The target was a bacterial peptidase A2 domain-containing protein, with this sequence: MIRYNWSKEISESFGSIMRPVAEIHIKDKNKIWRAVTMYVDSGADVSIIKRSFGELFGHKIKKGKKIRLKGIGSEIAAYIHKMDLLIGKHEIPLDVAIADTDNIPNLLGRKTLFDLFEIRFKNLKKQTHFSKTA

The starting binder was a nanobody of 122 residues: QVQLVESGGGLVQPGGSLRLSCAASGFILGNSIMGWYRQAPGKQRELVARFIGGYPYDYADSVKGRFTISGDNAKNTVYLQMNSLKPEDTAVYYCNAKVWRPSRGFEAYDYWGQGTQVTVSS

The two are predicted to dock like this:
Amino acid sequence: MIRYNWSKEISESFGSIMRPVAEIHIKDKNKIWRAVTMYVDSGADVSIIKRSFGELFGHKIKKGKKIRLKGIGSEIAAYIHKMDLLIGKHEIPLDVAIADTDNIPNLLGRKTLFDLFEIRFKNLKKQTHFSKTA
Amino acid sequence: QVQLVESGGGLVQPGGSLRLSCAASGFILGNSIMGWYRQAPGKQRELVARFIGGYPYDYADSVKGRFTISGDNAKNTVYLQMNSLKPEDTAVYYCNAKVWRPSRGFEAYDYWGQGTQVTVSS
């Protein structure tokens, strides 16, 4: 079982709130594991990183398959790339969208990961727990 | 409240060094884009350096090799080490954070500190 502590953030509407984030490692184009802080978001169809993270990790962003990501009040272009993620001791190949903007969070989303992990939000402990199912 | 507080400015002679600090609170630095900007009298504010999710990202050409951006995620603080200072580096230096919140879709908020004065003169 992998445990991620939440982080404190100020909500404009609700004051101090604890957000479910995880430090994930992504293998860059030079085969180096790079730490990325990502929100754990069961409402995101796919995992997403900012444009600048994709560039820093060596991706030619527009070579990926173009998709449109729809949010509340906005829509952005993003490009799908195959990446390896390290979650605990588990190396997991999956599709990650690189947004064509930095005006988006890094999000850990549903595709692939929610099939491989049971993800529990322990609100009283301010932790998210990942358990490999397969 | 989100806060950005700059410190470390001052008066220094050409060739000297200063280290600026930006203490941040109220947002998650590891999922944010932070930067140092500067504004000289009569000029527009310009980017100096950006720090993205724990990594230096880019520098203005005028400061490459002389300035180093770094950070300490545990202290929620970003630093600008300024070496080999020149009179043209004289400006107010501002810390900036571009912060996204999950409940607001794909919109980011810009937060700015109050600035710290750097003066390079003999």
């Amino acid at each position: 079982m992998i445990r991620y502590n939440w982080s404190k953030e100020i909500s404009e509407s609700f004051g101090s709130i604890m957000r479910p984030v995880a430090e994930i490692h992504i293998k860059d184009k030079n085969k180096i594991w790079r730490a990325v802080t990502m929100y754990v978001d069961s409402g995101a169809d796919v995992s997403i990183i900012k444009r600048s993270f994709g560039e820093l990790f060596g991706h030619k962003i527009k070579k990926g398959k173009k998709i449109r990501l729809k949010g509340i009040g906005s829509e952005i272009a993003a490009y799908i790339h195959k990446m390896d993620l390290l979650i605990g001791k588990h190396e997991i190949p999956l599709d990650v969208a690189i947004a064509d903007t930095d005006n988006i969070p890094n999000l850990l989303g549903r595709k692939t990961l929610f099939d491989l992990f049971e993800i529990r939000f322990k609100n009283l402990k301010k932790q998210t727990h990942f358990s490999k199912t397969a | 409240q989100v806060q950005l507080v700059e410190s470390g400015g001052g008066l220094v002679q050409p060739g000297g060094s200063l280290r600026l600090s930006c203490a941040a609170s109220g947002f998650i630095l590891g999922n944010s884009i932070m930067g140092w900007y500067r504004q000289a009298p009569g000029k527009q504010r310009e980017l100096v350096a950006r720090f993205i999710g724990g990594y230096p990202y880019d520098y203005a050409d005028s400061v490459k090799g002389r300035f180093t951006i770094s950070g300490d995620n545990a202290k929620n603080t970003v630093y600008l080490q300024m070496n080999s200072l020149k009179p043209e580096d004289t400006a107010v230096y501002y810390c900036n954070a571009k912060v996204w919140r999950p409940s607001r879709g794909f919109e980011a908020y810009d937060y700015w500190g109050q600035g710290t004065q750097v003066t390079v003169s003999s």

The site spanned target strands bearing Ile10, Arg19, Arg34 to Tyr39 and Leu69 to Ile76, a helical patch from Ser52 to Leu56, and loops holding Glu12, Lys50 and Asp102 to Asn106. All three of the nanobody's binding loops, CDR1, CDR2 and CDR3, reached it. Numbering runs sequentially along each chain, without an antibody scheme, and residues belong to the binder unless marked as the target's.

All structures and effects here were computed, and none was confirmed by experiment. Each design was built on and compared with the reference, the best sequence up to that point.

The first design carried Y55F in CDR2, where Tyr55 lay against target Arg34 and Leu56 and hydrogen-bonded to the backbone of target Ala35. Predicted binding was essentially unchanged, and the starting sequence remained the reference. Phenylalanine lost the hydrogen bond but kept both packing partners, suggesting that the ring mattered more than its hydroxyl.

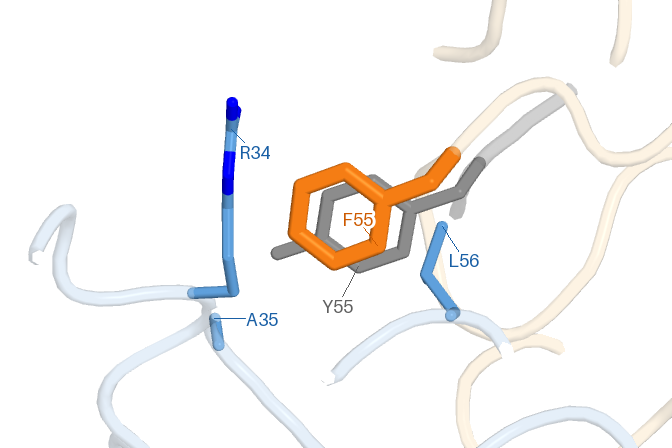
Y55F beside target Arg34, Ala35 and Leu56, with the old side chain in gray, the new one in orange and target residues in blue. Each close-up shows one of several predicted models, with close polar atoms joined by dashes; only those that persist from model to model count as bonds in the text.

G26R altered a CDR1 glycine that formed a backbone-to-backbone hydrogen bond with target Ile10. Modelled recognition of the target was poorer, and the mutation was dropped. Arginine kept the bond and even packed against target Ile10, so the contacts did not explain the decline. Glycine can adopt backbone angles that strain other residues, and the loop may have needed that freedom.

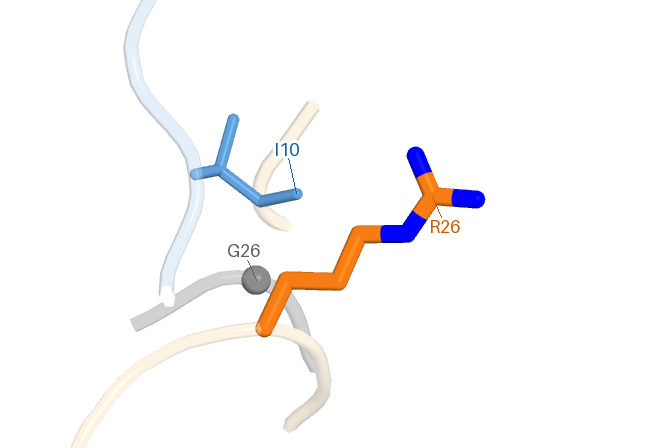
G26R next to target Ile10.

G26A/G105F paired another replacement of Gly26 with a mutation at CDR3 Gly105, which only grazed target Ile72. The pair underperformed the reference in the prediction and was set aside. Ala26 touched target Ile10 without the backbone hydrogen bond, while Phe105 found no lasting partner. The missing bond was a plausible cause, though either mutation could have contributed.

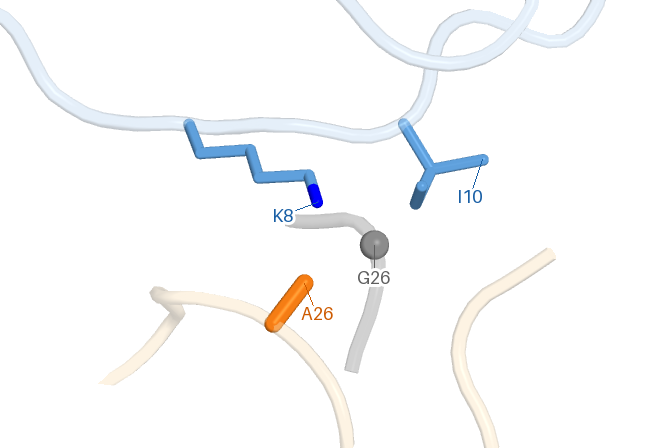
G26A with target Lys8 and Ile10.

G26W/I52N again replaced the glycine bonded to target Ile10, along with CDR2 Ile52, which rested on target Ser52 and Phe53. The computed association was disfavored, so the reference stood. The complex could not be placed reliably enough to read new contacts. A bulky ring at 26 or a polar amide against the helical patch might each have been responsible.

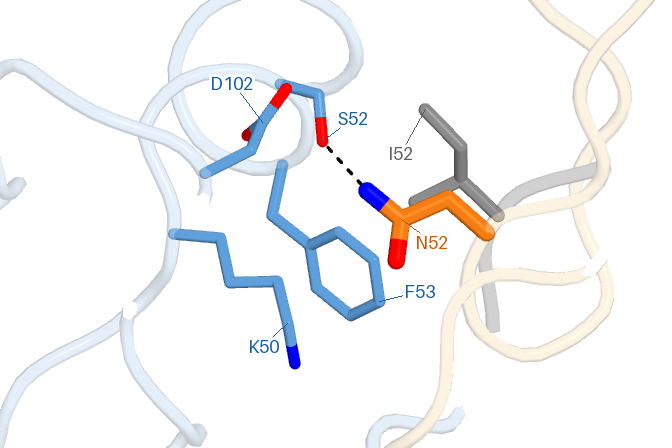
I52N among target Lys50, Ser52, Phe53 and Asp102.

P102F changed a CDR3 proline that packed against target Tyr39. Binding was predicted to improve, and this design became the reference. Phe102 reached both Arg19 and Tyr39 of the target, while neighboring Arg101 exchanged a hydrogen bond to the target Ile10 backbone for a salt bridge with target Glu12. An aromatic ring can lie against both tyrosine and the flat, charged end of arginine, which probably suited this spot better than proline.

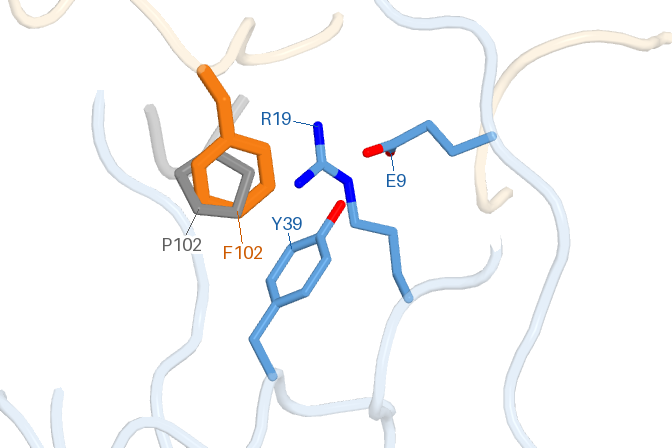
P102F with target Glu9, Arg19 and Tyr39.

S32W replaced a CDR1 serine that just brushed target Phe53. The prediction showed a large regression, and the mutation was discarded. Tryptophan made only marginal contact with target Tyr39, while Ile28 lost its packing on that residue and Asn31 lost a hydrogen bond to target Lys50. The large ring seemed to disturb CDR1 while contributing little itself.

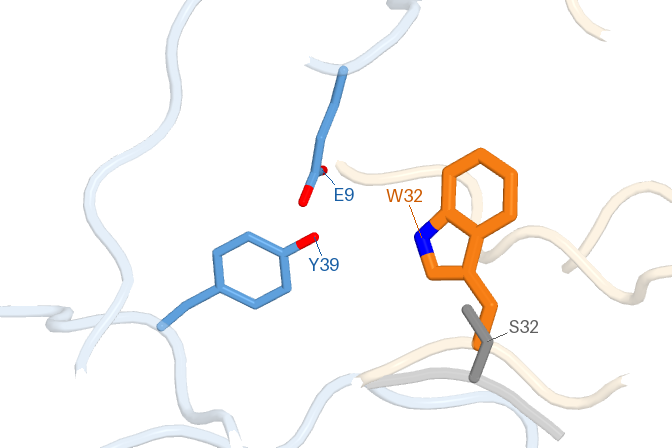
S32W near target Glu9 and Tyr39.

N31M replaced a well-connected CDR1 residue: Asn31 hydrogen-bonded to target Thr37, Lys50 and Asn106 and packed on target Tyr39 and Asn106. Computed binding stayed about level, and asparagine was retained. Methionine gave up those bonds and settled against target Thr37, Met38, Tyr39 and Pro105. Nonpolar packing apparently made up for the polar contacts, which had carried their own cost in displaced water.

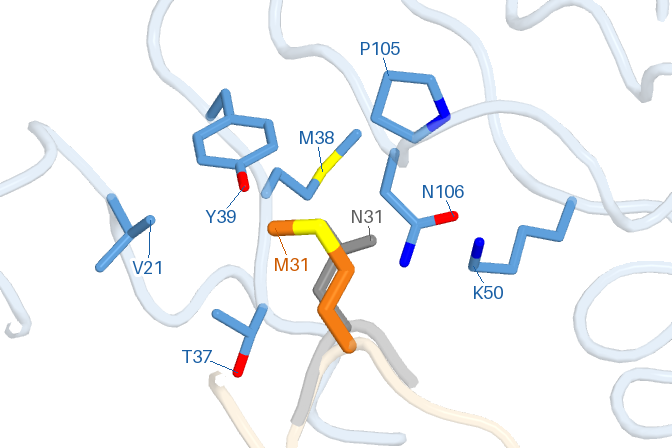
N31M surrounded by target Thr37, Met38, Tyr39, Lys50, Pro105 and Asn106.

F27Q changed a CDR1 phenylalanine with only a glancing contact to target Glu9. In this variant, predicted recognition was weaker, and Phe27 stayed. Glutamine skimmed target Ser7, Lys8 and Glu9, but Gly26 lost its bond to target Ile10, and Ile28 came off target Ser7 and Glu9. Phe27 probably shaped the loop so that its neighbors could bind.

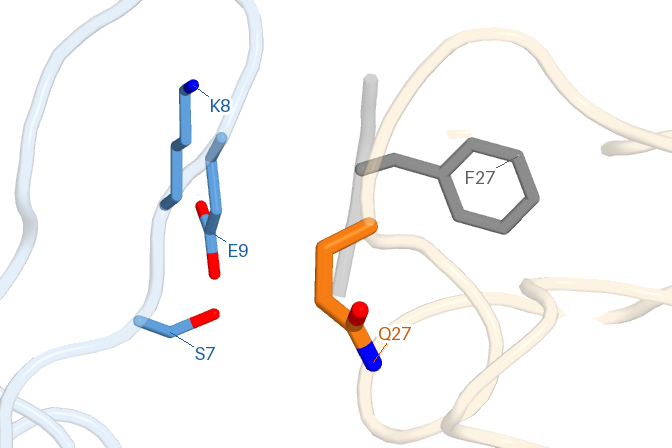
F27Q alongside target Ser7, Lys8 and Glu9.

I52P/R101P put prolines in place of Ile52, then packed on target Phe53, and Arg101, salt-bridged to target Glu12. The pair fell behind the reference in the model and was not kept. Pro52 contacted target Ser52, Phe53 and Leu56, whereas Pro101 lost the salt bridge and only grazed target Arg19. Proline restricts the backbone and lacks an amide hydrogen, so either loop may have been strained.

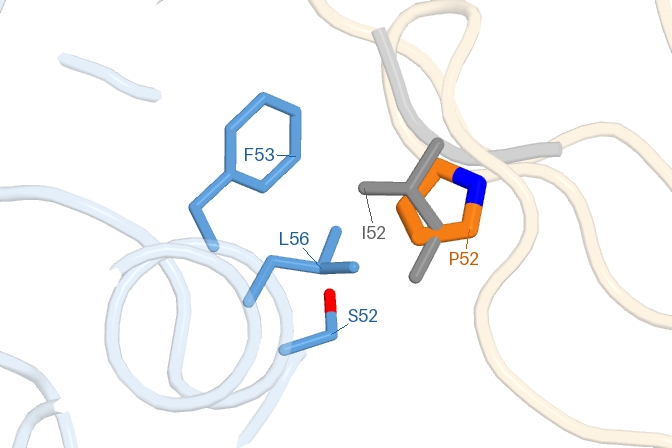
I52P against target Ser52, Phe53 and Leu56.

N31I returned to the asparagine bonded to target Thr37, Lys50 and Asn106. Its predicted association was on par with the reference, which stayed in place. Isoleucine packed on target Thr37, Tyr39 and Pro105 and preserved the backbone hydrogen bond to target Lys50. As with methionine, a hydrophobic side chain seemed a fair trade for the amide.

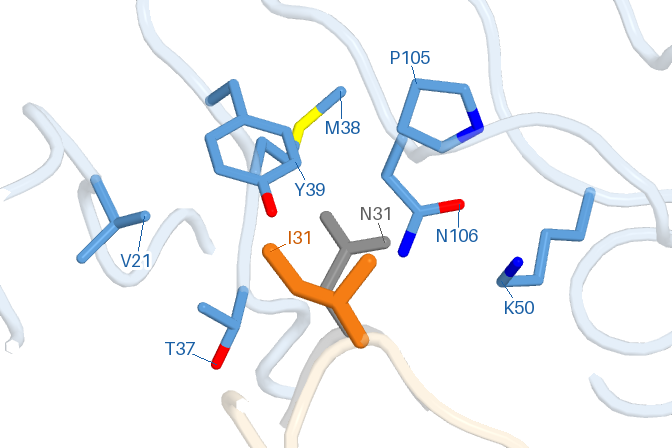
N31I amid target Thr37, Tyr39, Lys50, Pro105 and Asn106.

I52V/R101K made conservative changes to the isoleucine on target Phe53 and the arginine paired with target Glu12. Binding was expected to be stronger, and both mutations entered the reference. Val52 packed on target Ser52 and Phe53, while Lys101 held no steady contact, so the salt bridge was evidently dispensable. Ile28 gained a backbone hydrogen bond to target Glu9 and packing on target Val21 and Thr37. The binder may have seated better overall, but neither mutation could be credited alone.

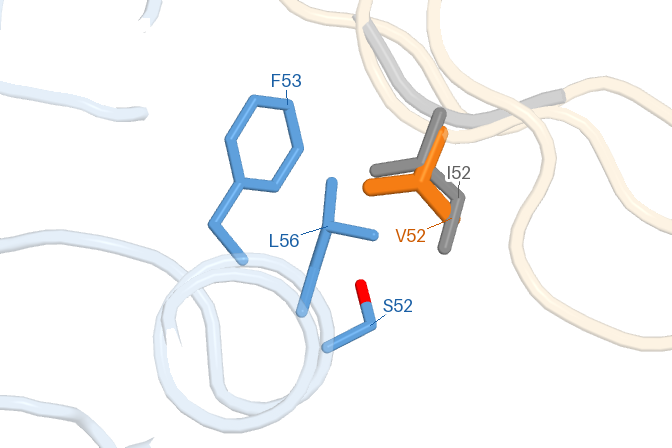
I52V with target Ser52, Phe53 and Leu56.

G53S/P56M altered two CDR2 residues with faint contacts, Gly53 to target Ala35 and Phe53, and Pro56 to target Leu56. The computed result was a steep decline, and neither mutation was kept. Ser53 hydrogen-bonded to the target Ala35 backbone and packed on target Phe53, while Met56 remained peripheral. Ile28 lost its bond to target Glu9, but the contacts hardly explained so large a drop. Removing a glycine and a proline together may have upset the loop's shape.

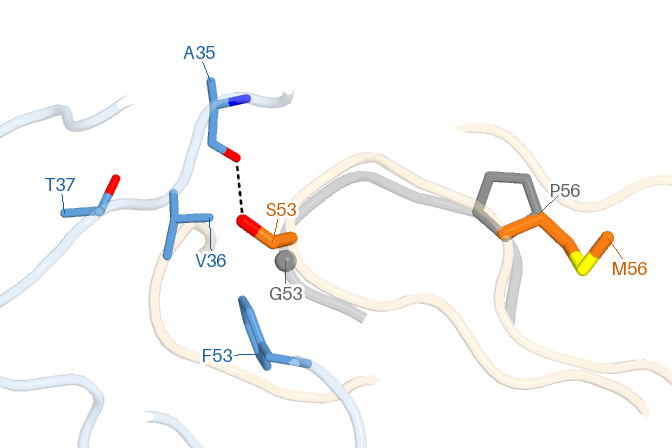
G53S/P56M with target Ala35, Val36, Thr37 and Phe53.

F102H exchanged the ring lying on target Arg19 and Tyr39 for a smaller, polar one. Predicted binding was much the same, and phenylalanine remained. Histidine packed on both residues and hydrogen-bonded to them too, while Ile28 lost contacts with target Glu9 and Tyr39. A flat ring appeared to be the useful feature, with the extra bonds bringing no net benefit.

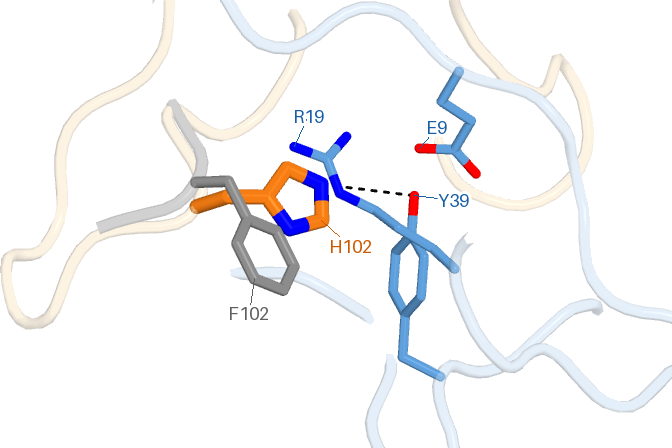
F102H beside target Glu9, Arg19 and Tyr39.

S32W was then tried on the newer reference, where Ser32 still only brushed target Phe53. Modelled recognition was poorer, and serine was kept. Tryptophan made no persistent target contact, and interactions disappeared in all three loops: Ile28 with target Glu9, Tyr57 with target Leu56, and Arg104 with target Ile72. Once more, bulk here seemed to unsettle contacts elsewhere.

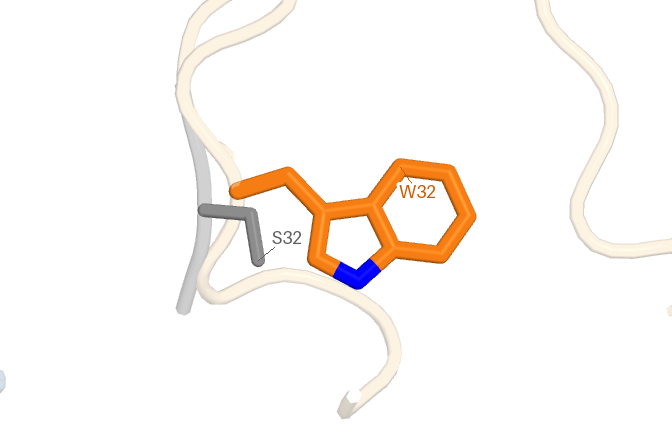
S32W, with no target residue close enough to be drawn.

G54Y added a side chain at a CDR2 glycine that had no stable contact with the target. It outperformed the reference in the prediction and took its place. Tyr54 lay on target Ala35 and Val36 and hydrogen-bonded to target Thr37. Gly30 also gained a backbone bond to target Thr37, and Val52 reached target Leu56, although a few contacts elsewhere were lost. The tyrosine probably covered unused strand surface, with its ring on the nonpolar residues and its hydroxyl toward the threonine.

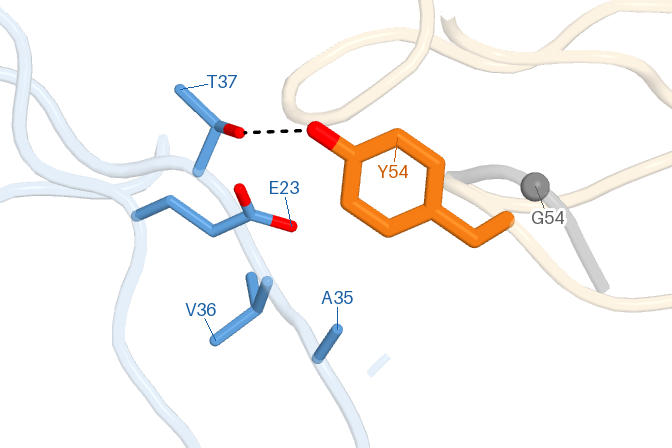
G54Y with target Glu23, Ala35, Val36 and Thr37.

K101L/R104G removed two positive charges from CDR3, where Lys101 grazed target Glu12 and Arg104 had no steady partner. The predicted association was less favorable, and the reference held. Both new residues touched the target only lightly, and Phe106 lost its packing on target Glu75. Weaker attraction to nearby target glutamates or a floppier loop could have been the cause, but the two mutations were not separated.

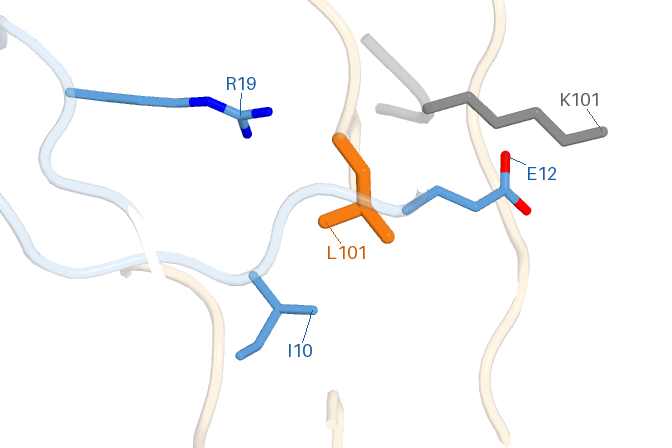
K101L near target Ile10, Glu12 and Arg19.

G30N/Y55F changed CDR1 Gly30, backbone-bonded to target Thr37, and Tyr55, which packed on target Arg34 and Leu56 and bonded to target Ala35. Binding was predicted to suffer, so both were dropped. Asn30 bonded to the target Ala35 backbone instead and packed on target Val36, while Tyr54 lost its hold on target Val36 and Thr37. Phe55 kept its packing but not its hydrogen bond. Since Y55F alone had been neutral on the starting sequence, the likelier cause was Asn30 competing with Tyr54 for space.

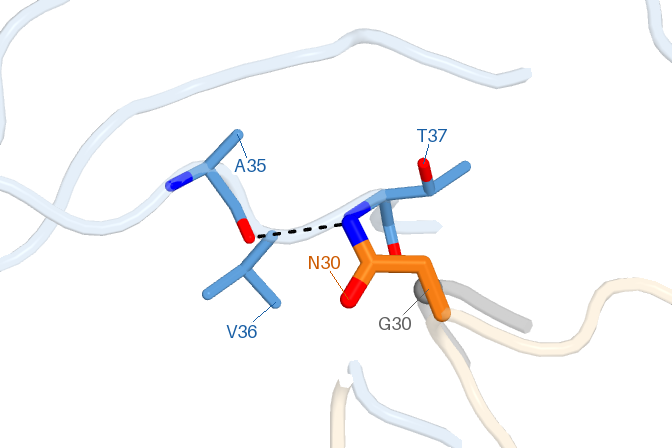
G30N against target Ala35, Val36 and Thr37.

G53D/Y54F replaced Gly53, in light contact with target Phe53, and Tyr54, which covered target Ala35 and Val36 and bonded to target Thr37. The model placed this design below the reference, and it was not adopted. Phe54 kept the packing and added target Glu23, while Asp53 hydrogen-bonded to target Thr37. However, Ile28, Gly30 and Asn31 all lost contacts with that threonine. Aspartate may have displaced CDR1, though the missing tyrosine hydroxyl could also have mattered.

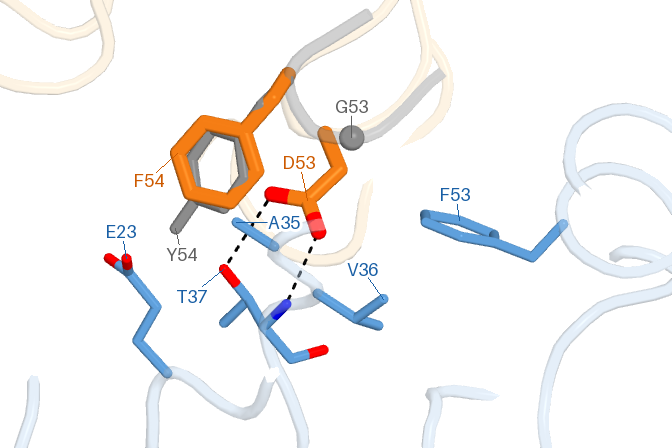
G53D/Y54F with target Glu23, Ala35, Val36, Thr37 and Phe53.

The best design overall carried I52V/G54Y/R101K/P102F. It was predicted to bind far better than the start, with a confidently modelled interface, and had this sequence: QVQLVESGGGLVQPGGSLRLSCAASGFILGNSIMGWYRQAPGKQRELVARFVGYYPYDYADSVKGRFTISGDNAKNTVYLQMNSLKPEDTAVYYCNAKVWKFSRGFEAYDYWGQGTQVTVSS

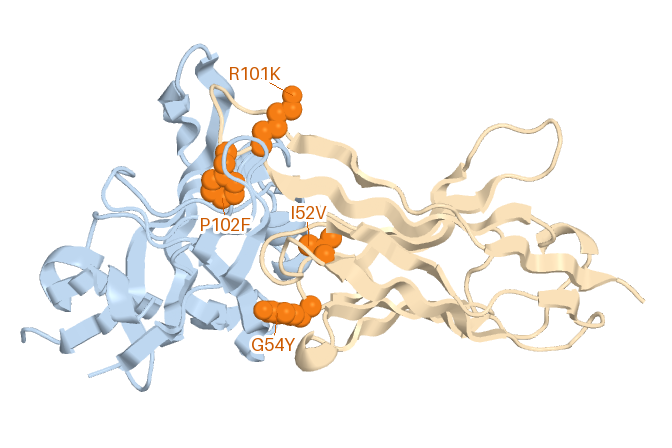
The whole final complex, with the target in pale blue, the binder in pale orange and side chains that differ from the start as orange spheres.

For this target, the predictions favored aromatic rings at two places: tyrosine at 54 over target Ala35 to Thr37, and phenylalanine or histidine at 102 against target Arg19 and Tyr39. Valine at 52, on the helical patch, and lysine at 101 were favored as a pair. Position 55 accepted tyrosine or phenylalanine, and position 31 accepted asparagine, methionine or isoleucine. Ile28, Ile33, Tyr57, Trp100, Phe106, Tyr109 and Tyr111 supplied much of the remaining interface, but were never varied.

The predictions also favored keeping Gly26 for its backbone pairing with target Ile10, Phe27 beside it, and a small serine at 32, where tryptophan was disfavored twice. With less certainty, because they were changed only in pairs, they supported keeping Gly30, Gly53, Pro56, Arg104 and Gly105, and avoiding proline at 52 and 101. Extra hydrogen bonds alone were a poor guide, and mutations that loosened CDR1's hold on the target strands were generally disfavored.